Student: The target is the bacterial large ribosomal subunit protein bL21: MYAVVVTGGKQYKVTEGDVLFVEKLDAEVDAAIELDNVLAISKDNGEFVVGKPVVEGAKVTAKVLKQGKAKKVVVFKYKPKKHYRKKQGHRQPYTKIQIEKINA

The starting nanobody is: EVQLLESGGGLVQPGGSLRLSCAASGRSISVASLAWFRQAPGKERELVSEIIHNDKTKYADSVKGRFTISRDNSKNTLYLQMNSLKPEDTAVYYCNARYIRLSGTDDYWGQGTLVTVSS

Predicted structure:
């Protein structure tokens, strides 16, 4: 069984146990997270449920495994009318989640 | 939508016990992060206890060992058992339910129930 979900403008095929790295959520480790844009569900019996645009009543639940930050990124910016150089270290916050349950 | 209804508050003597209940309707609490907050007169609202979907709990230091948070998903109800009550526990107690989605958080509050601990 898998679900197709949208987050951050991208589609993901997820199954129970899959690990995803998403934009930082304000949640404690072990808190439940709902994936709210379920576009389709493929069941083990071969049935394929497609949303209009989302599958209503579908629930994909995950739990928070970790709150973290990505590795440091160095960024240069240049402005045409004004010489502007900016070098900065920048770590993107993320939340590591694991898919617990897919309900259709 | 989700509605939360607290009950069980009242007047109690120091050293006494009360059990607060928070009945939820409109949505299952099974995946929610649930909490009790309290606000004493002239003070800021503070977290008392929290329980998440896997029953992991957290307590404010001032209530550890005296208060126990629990829930019954089949009754869609959150509880707070308060033992060895002290005058400083006097406050309005609020039930809170948070539903965390990738697109945002739905945060619901009850109206509160008054607990007065006094001789």
């Amino acid at each position: 069984m898998y679900a197709v979900v949208v987050t951050g403008g991208k589609q993901y095929k997820v199954t129970e146990g899959d690990v995803l790295f998403v934009e930082k959520l304000d949640a404690e480790v072990d808190a439940a997270i709902e994936l709210d844009n379920v576009l389709a569900i493929s069941k083990d019996n071969g049935e394929f449920v497609v949303g209009k645009p989302v599958v209503e009543g579908a629930k994909v639940t995950a739990k928070v495994l970790k709150q973290g930050k990505a590795k440091k990124v160095v960024v240069f910016k240049y402005k045409p009318k004004k010489h502007y150089r900016k070098k900065q270290g920048h770590r993107q916050p993320y939340t590591k989640i694991q898919i617990e349950k897919i309900n259709a | 939508e989700v509605q939360l209804l607290e009950s069980g508050g009242g007047l109690v003597q120091p050293g006494g016990s009360l059990r607060l209940s928070c009945a939820a309707s409109g949505r299952s609490i099974s995946v929610a992060s649930l909490a009790w907050f309290r606000q004493a007169p002239g003070k800021e609202r503070e977290l008392v206890s929290e329980i998440i979907h896997n029953d992991k709990t957290k307590y404010a230091d001032s209530v550890k060992g005296r208060f126990t948070i629990s829930r019954d998903n089949s009754k869609n109800t959150l509880y707070l058992q308060m033992n060895s009550l002290k005058p400083e526990d006097t406050a309005v107690y609020y039930c809170n339910a948070r539903y965390i989605r990738l697109s945002g958080t739905d945060d619901y509050w009850g109206q509160g129930t008054l607990v007065t601990v006094s001789s």

Tutor: Every structure and binding outcome here is predicted by computation, and none is measured.

Student: Numbering each chain sequentially, what does N54K in the nanobody's CDR2 do?

Tutor: Predicted binding is essentially unchanged, so the starting design remains the running best. Asn54 only grazes the target's Asp30, and lysine only grazes its Glu100. Neighbouring contacts shuffle, but the new charge forms no salt bridge.

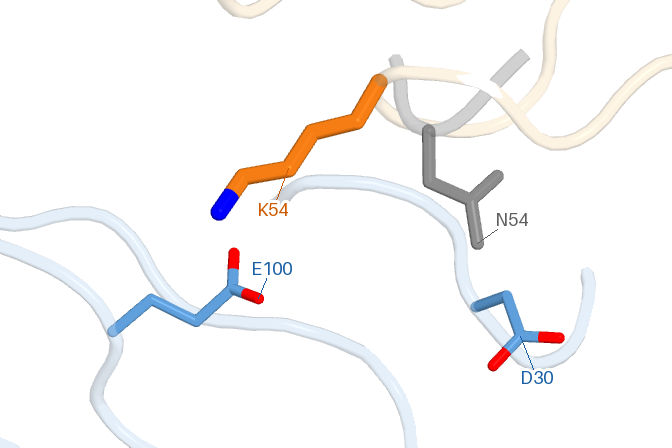
N54K beside the target's Asp30 and Glu100, with the old side chain gray, the new one orange and target residues blue. Only one of the repeated predictions is pictured each time, with dashes for its possible hydrogen bonds; the text goes by what most predictions agree on, which may be fewer bonds.

Student: What about L102R, in CDR3?

Tutor: The modelled interaction gets weaker. Leu102 rests against the target's Thr7, Ile33 and Leu35, while its backbone hydrogen-bonds to that of the target's Glu34. With arginine, no reliable binding arrangement emerges. A long, charged side chain probably suits this largely nonpolar patch poorly.

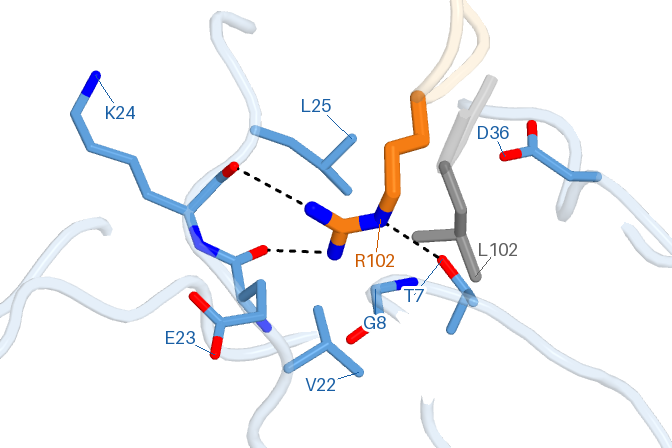
L102R with the target's Thr7, Leu25 and Asp36.

Student: And L102I?

Tutor: Predicted binding is reduced, and the nanobody's placement is again uncertain. Isoleucine is as greasy as leucine but branches closer to the backbone, so the patch seems to select for shape as well.

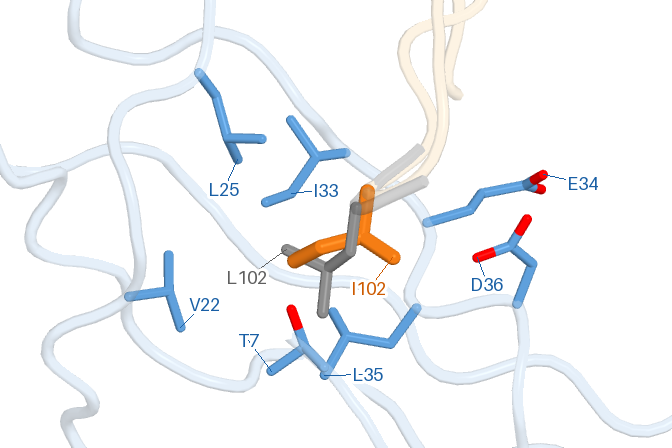
L102I with the target's Thr7, Ile33 and Leu35.

Student: What happens with R101H and L102H together?

Tutor: This variant is predicted to bind much more weakly. Arg101 lies against the target's Asp36 and forms a salt bridge, which a shorter, mostly neutral histidine is unlikely to keep. The other histidine puts a polar ring where leucine packs. No dependable complex appears, and the blame cannot be divided.

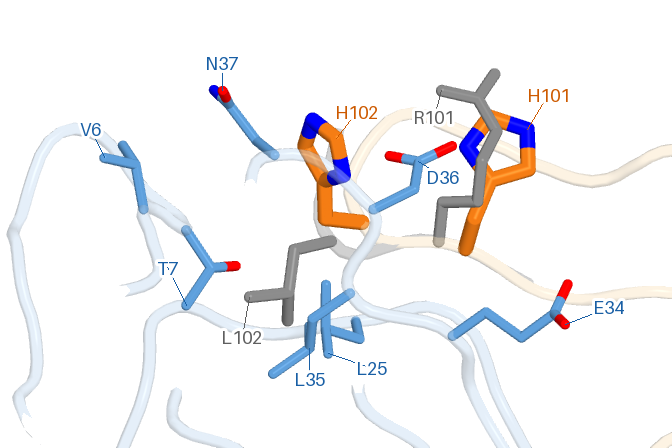
R101H and L102H with the target's Thr7, Leu35 and Asp36.

Student: How does I100L fare, in the same loop?

Tutor: Predicted binding is weaker. The nanobody's Ile100 sits against the target's Ala27 and Ile33 and also makes a backbone hydrogen bond with Glu34. Leucine's different branching may fit less well, but the structure is too uncertain to show why.

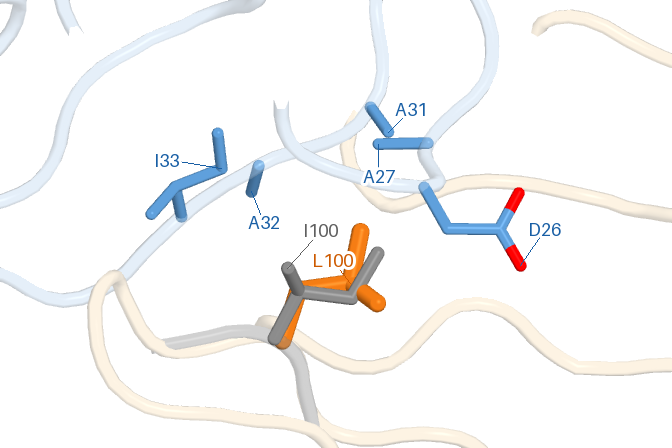
I100L with the target's Ala27 and Ile33.

Student: What does H53Y do in CDR2?

Tutor: The modelled interaction gets stronger, and this becomes the running best. His53 packs against the target's Ala31, Ala32 and Lys63, and hydrogen-bonds to its Glu100 and the backbone of Asp30. Tyrosine gives up those bonds in this model but extends the packing to Glu100. The larger ring probably covers that surface better.

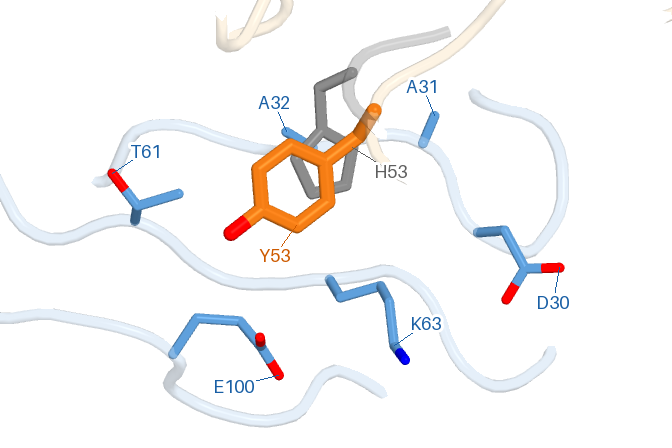
H53Y with the target's Ala31, Ala32, Lys63 and Glu100.

Student: With Tyr53 in place, what about I52T?

Tutor: Predicted binding is sharply reduced. Ile52 leans on the target's Glu28 and Asp30, and with threonine the nanobody finds no convincing position. Even acidic residues have carbon atoms to pack against, and the smaller, polar threonine probably covers them poorly.

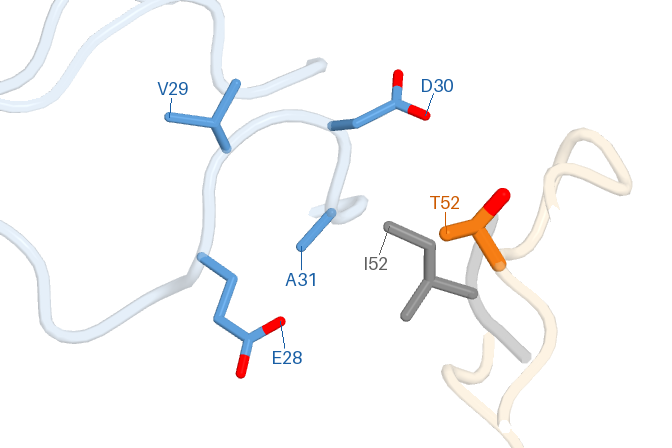
I52T with the target's Glu28 and Asp30.

Student: And I52Y combined with L102H?

Tutor: The modelled interaction gets much weaker, with no trustworthy structure. Tyrosine may crowd the place where Ile52 fits, while histidine removes leucine's packing, now against the target's Thr7, Leu25 and Leu35. Either substitution, or both, could be responsible.

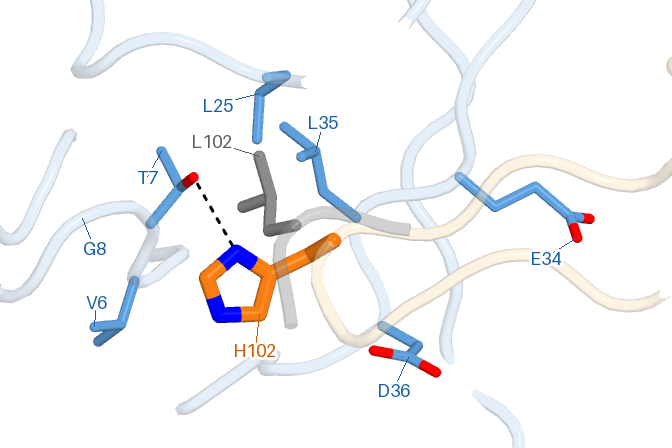
L102H with the target's Thr7, Leu25 and Leu35.

Student: What comes of Y53W?

Tutor: The nanobody is predicted to bind far more weakly. Tyr53 fits against the target's Ala31, Ala32, Lys63 and Glu100, whereas tryptophan yields no clear binding mode. Its double ring may be too wide for that spot.

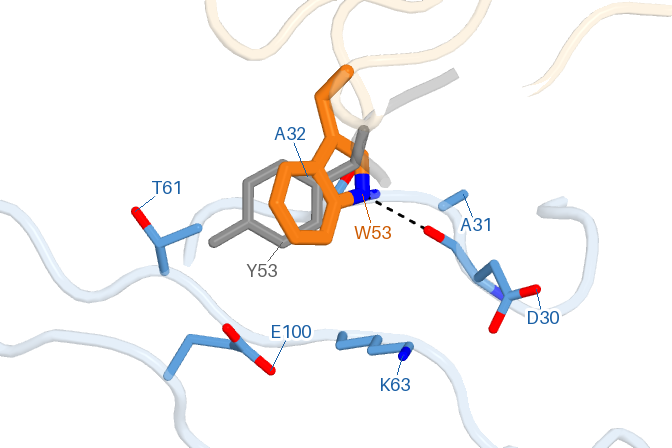
Y53W with the target's Ala32, Lys63 and Glu100.

Student: In CDR1, what do R27T and V31H do together?

Tutor: Predicted binding is much weaker. The nanobody's Arg27 forms a salt bridge with the target's Glu34, which threonine cannot do. Its Val31 only brushes the target's Ala32, Glu34 and Thr61, and histidine brings a polar ring there. The resulting complex is unreliable, and the two effects cannot be separated.

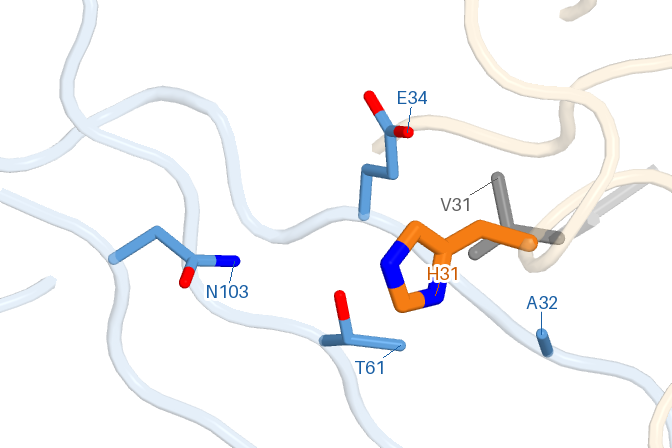
V31H with the target's Ala32, Glu34 and Thr61.

Student: How about I100V?

Tutor: Predicted binding is about the same, and the running best stays. Valine keeps the packing on the target's Ala27 and Ile33 and the backbone bond to Glu34. It branches as isoleucine does, and the missing carbon apparently contributes little.

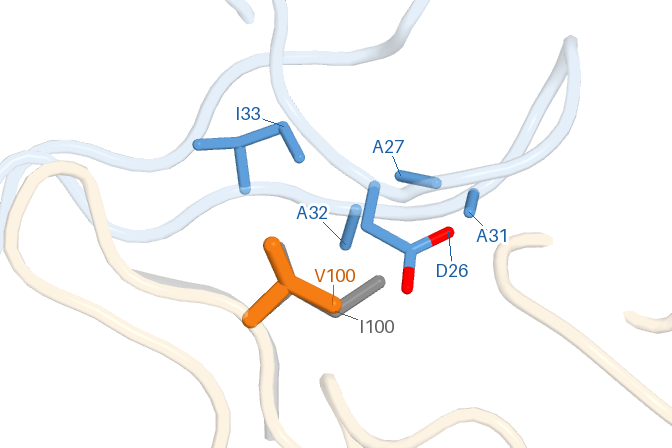
I100V with the target's Ala27 and Ile33.

Student: What does Y53D give?

Tutor: The modelled interaction gets far weaker, and no settled arrangement is found. Aspartate removes the ring and would bring a negative charge near the target's Asp30 and Glu100, so lost packing and repulsion are both plausible causes.

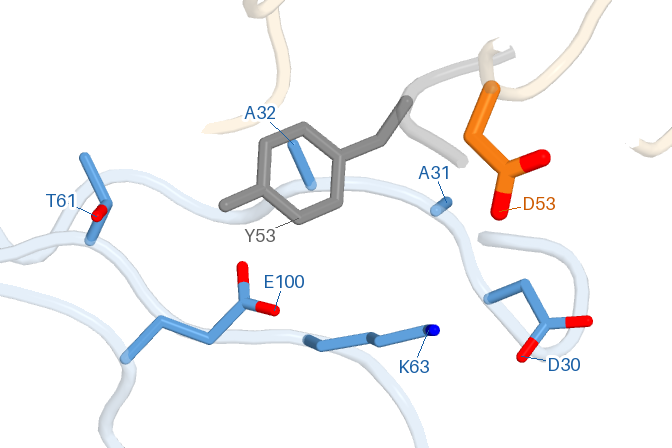
Y53D with the target's Asp30, Lys63 and Glu100.

Student: And the opposite charge, Y53K?

Tutor: Predicted binding is reduced. Lysine does form a salt bridge with the target's Glu100, and it packs on that residue and Ala32, but it loses Ala31 and Lys63. The charge pair seems not to repay the loss of the ring.

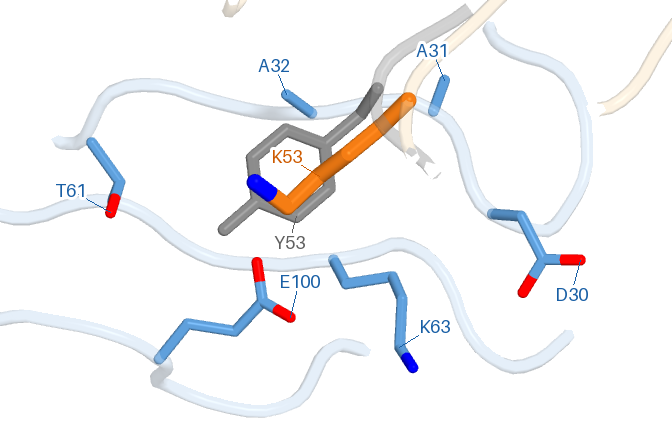
Y53K with the target's Ala32, Lys63 and Glu100.

Student: What happens with N54Q and I100Y together?

Tutor: This variant is predicted to bind more tightly and becomes the running best. The nanobody's Tyr100 keeps isoleucine's contacts and also reaches the target's Asp26 and Ala31. Gln54 just skims the target's Glu100, where Asn54 has no lasting contact. The nanobody's Lys56 loses its salt bridge to Asp30. Broader packing is a plausible explanation, though this pair alone cannot assign credit.

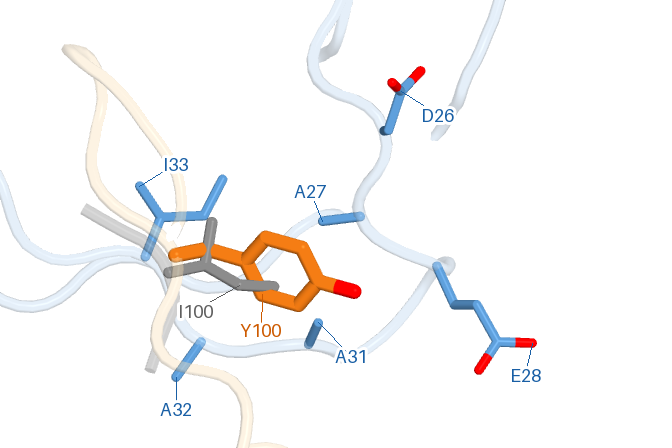
I100Y with the target's Asp26, Ala27, Ala31 and Ile33.

Student: From there, what about Y53K with Y100Q?

Tutor: Predicted binding is greatly reduced, with no credible placement on the target. Both rings give way to flexible, polar chains, including that of Tyr53, which by now also hydrogen-bonds to the target's Glu100. Lysine is already unfavorable alone, so glutamine's share is unclear.

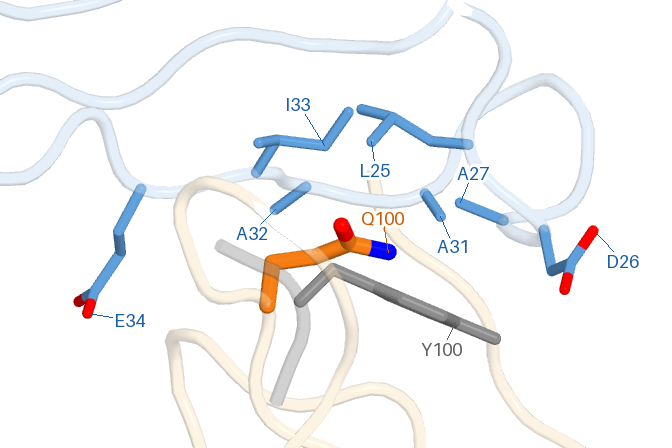
Y100Q, with the variant laid onto the earlier design's pose, near the target's Asp26, Ala27 and Ile33.

Student: What does Y100I do by itself?

Tutor: The modelled interaction gets much weaker. Isoleucine holds the target's Ala27, Ile33 and Glu34 backbone but lets go of Asp26 and Ala31, and the returning Lys56 salt bridge does not compensate. Since Gln54 stays, this isolates Tyr100 and suggests that its wider reach drives the earlier gain.

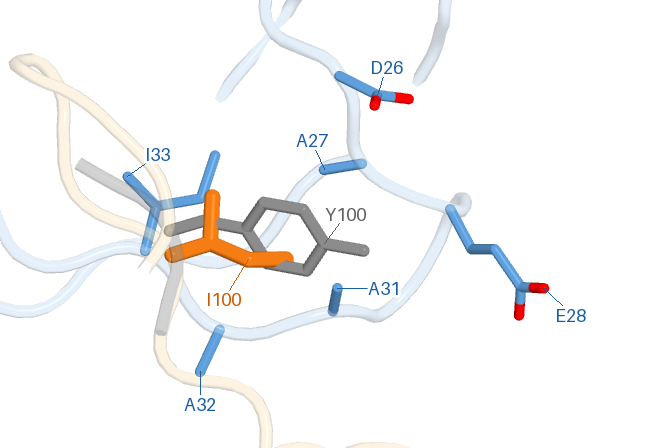
Y100I with the target's Asp26, Ala27, Ala31 and Ile33.

Student: How does Y53N fare?

Tutor: Predicted binding is weaker. Asparagine touches the target's Asp30 and hydrogen-bonds to its backbone, and the nanobody's Lys56 regains its salt bridge. However, tyrosine's contacts with Ala31, Ala32, Lys63 and Glu100 all go, probably because asparagine is too short to span them.

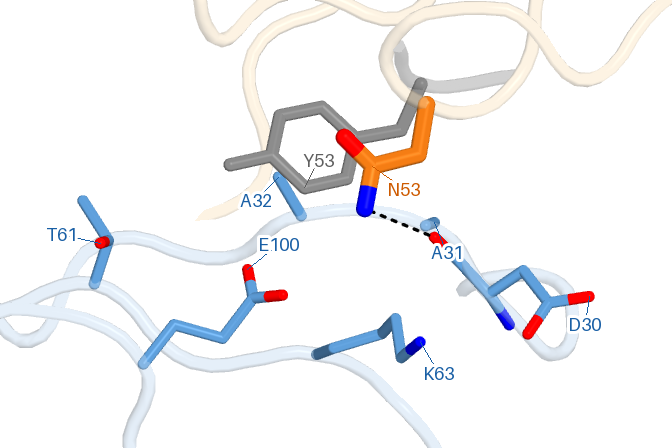
Y53N with the target's Asp30, Ala32 and Glu100.

Student: And Y53F?

Tutor: The nanobody is predicted to bind much more weakly, although Lys56 again pairs with the target's Asp30. Phenylalanine keeps the packing on Ala31 and Ala32 but loses Lys63 and Glu100, including the hydrogen bond. That points to tyrosine's hydroxyl as important. The contacts do not explain why this costs more than asparagine does.

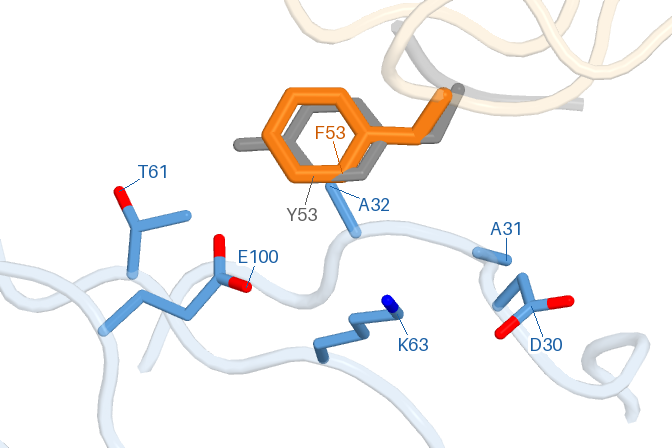
Y53F with the target's Ala31, Ala32, Lys63 and Glu100.

Student: What does V31L do in CDR1?

Tutor: Predicted binding is improved, making this the running best. Where valine only brushes the surface, the longer leucine settles against the target's Ala32 and Thr61, probably filling a gap. Elsewhere, the nanobody's Gln54 gains a hydrogen bond to Lys63, and Lys56 recovers its bridge to Asp30. Its Arg27 and Lys58 lose their bridges to the target's Glu34 and Glu28, and Ile52 loses contact with Ala31, so the gain may reflect a wider adjustment.

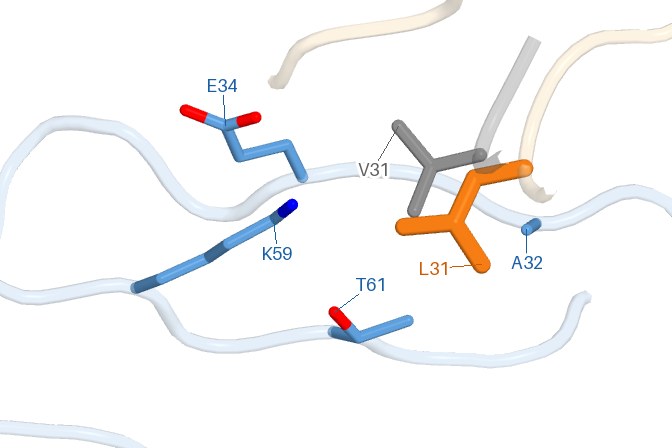
V31L with the target's Ala32, Glu34 and Thr61.

Student: Which design is best overall?

Tutor: The one carrying V31L, H53Y, N54Q and I100Y. Its predicted binding is much stronger than the starting design's, although confidence in the modelled interface is only moderate.

Its sequence is: EVQLLESGGGLVQPGGSLRLSCAASGRSISLASLAWFRQAPGKERELVSEIIYQDKTKYADSVKGRFTISRDNSKNTLYLQMNSLKPEDTAVYYCNARYYRLSGTDDYWGQGTLVTVSS

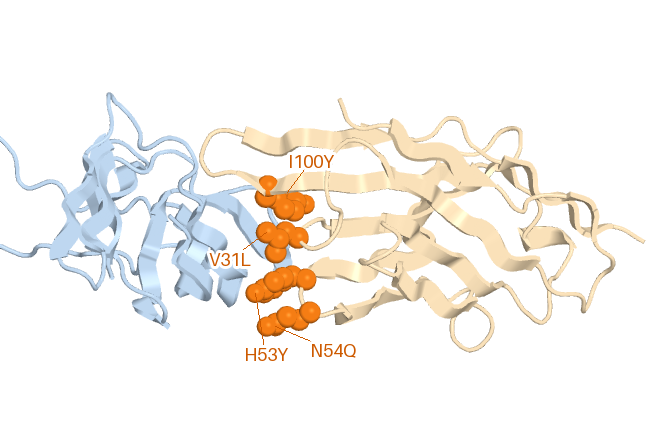
The whole final complex, with the target pale blue, the nanobody pale orange and side chains that differ from the start as orange spheres.

Student: So what does this target want from a binder?

Tutor: The predictions favor well-fitted packing along the target's stretch from Leu25 to Asp36. In CDR3, they favor Tyr100 spreading over Asp26, Ala27, Ala31 and Ile33, and Leu102 on the patch of Thr7, Leu25 and Leu35, both with backbone bonds to Glu34. The nanobody's Arg101 and Ser103 engage the target's Asp36, though neither is tested alone.

In CDR2, they favor the nonpolar Ile52 against the target's Glu28 and Asp30, and Tyr53, with a ring for Ala31, Ala32 and Lys63 and a hydroxyl for Glu100. Position 54 appears more forgiving. In CDR1, they favor a leucine at 31 that reaches the target's Ala32 and Thr61.

They disfavor charged, smaller or wider replacements for Tyr53, threonine at 52, aliphatic side chains in place of Tyr100, and arginine or even isoleucine at 102. Although this face of the target is acidic, trading close packing for a salt bridge is not predicted to pay.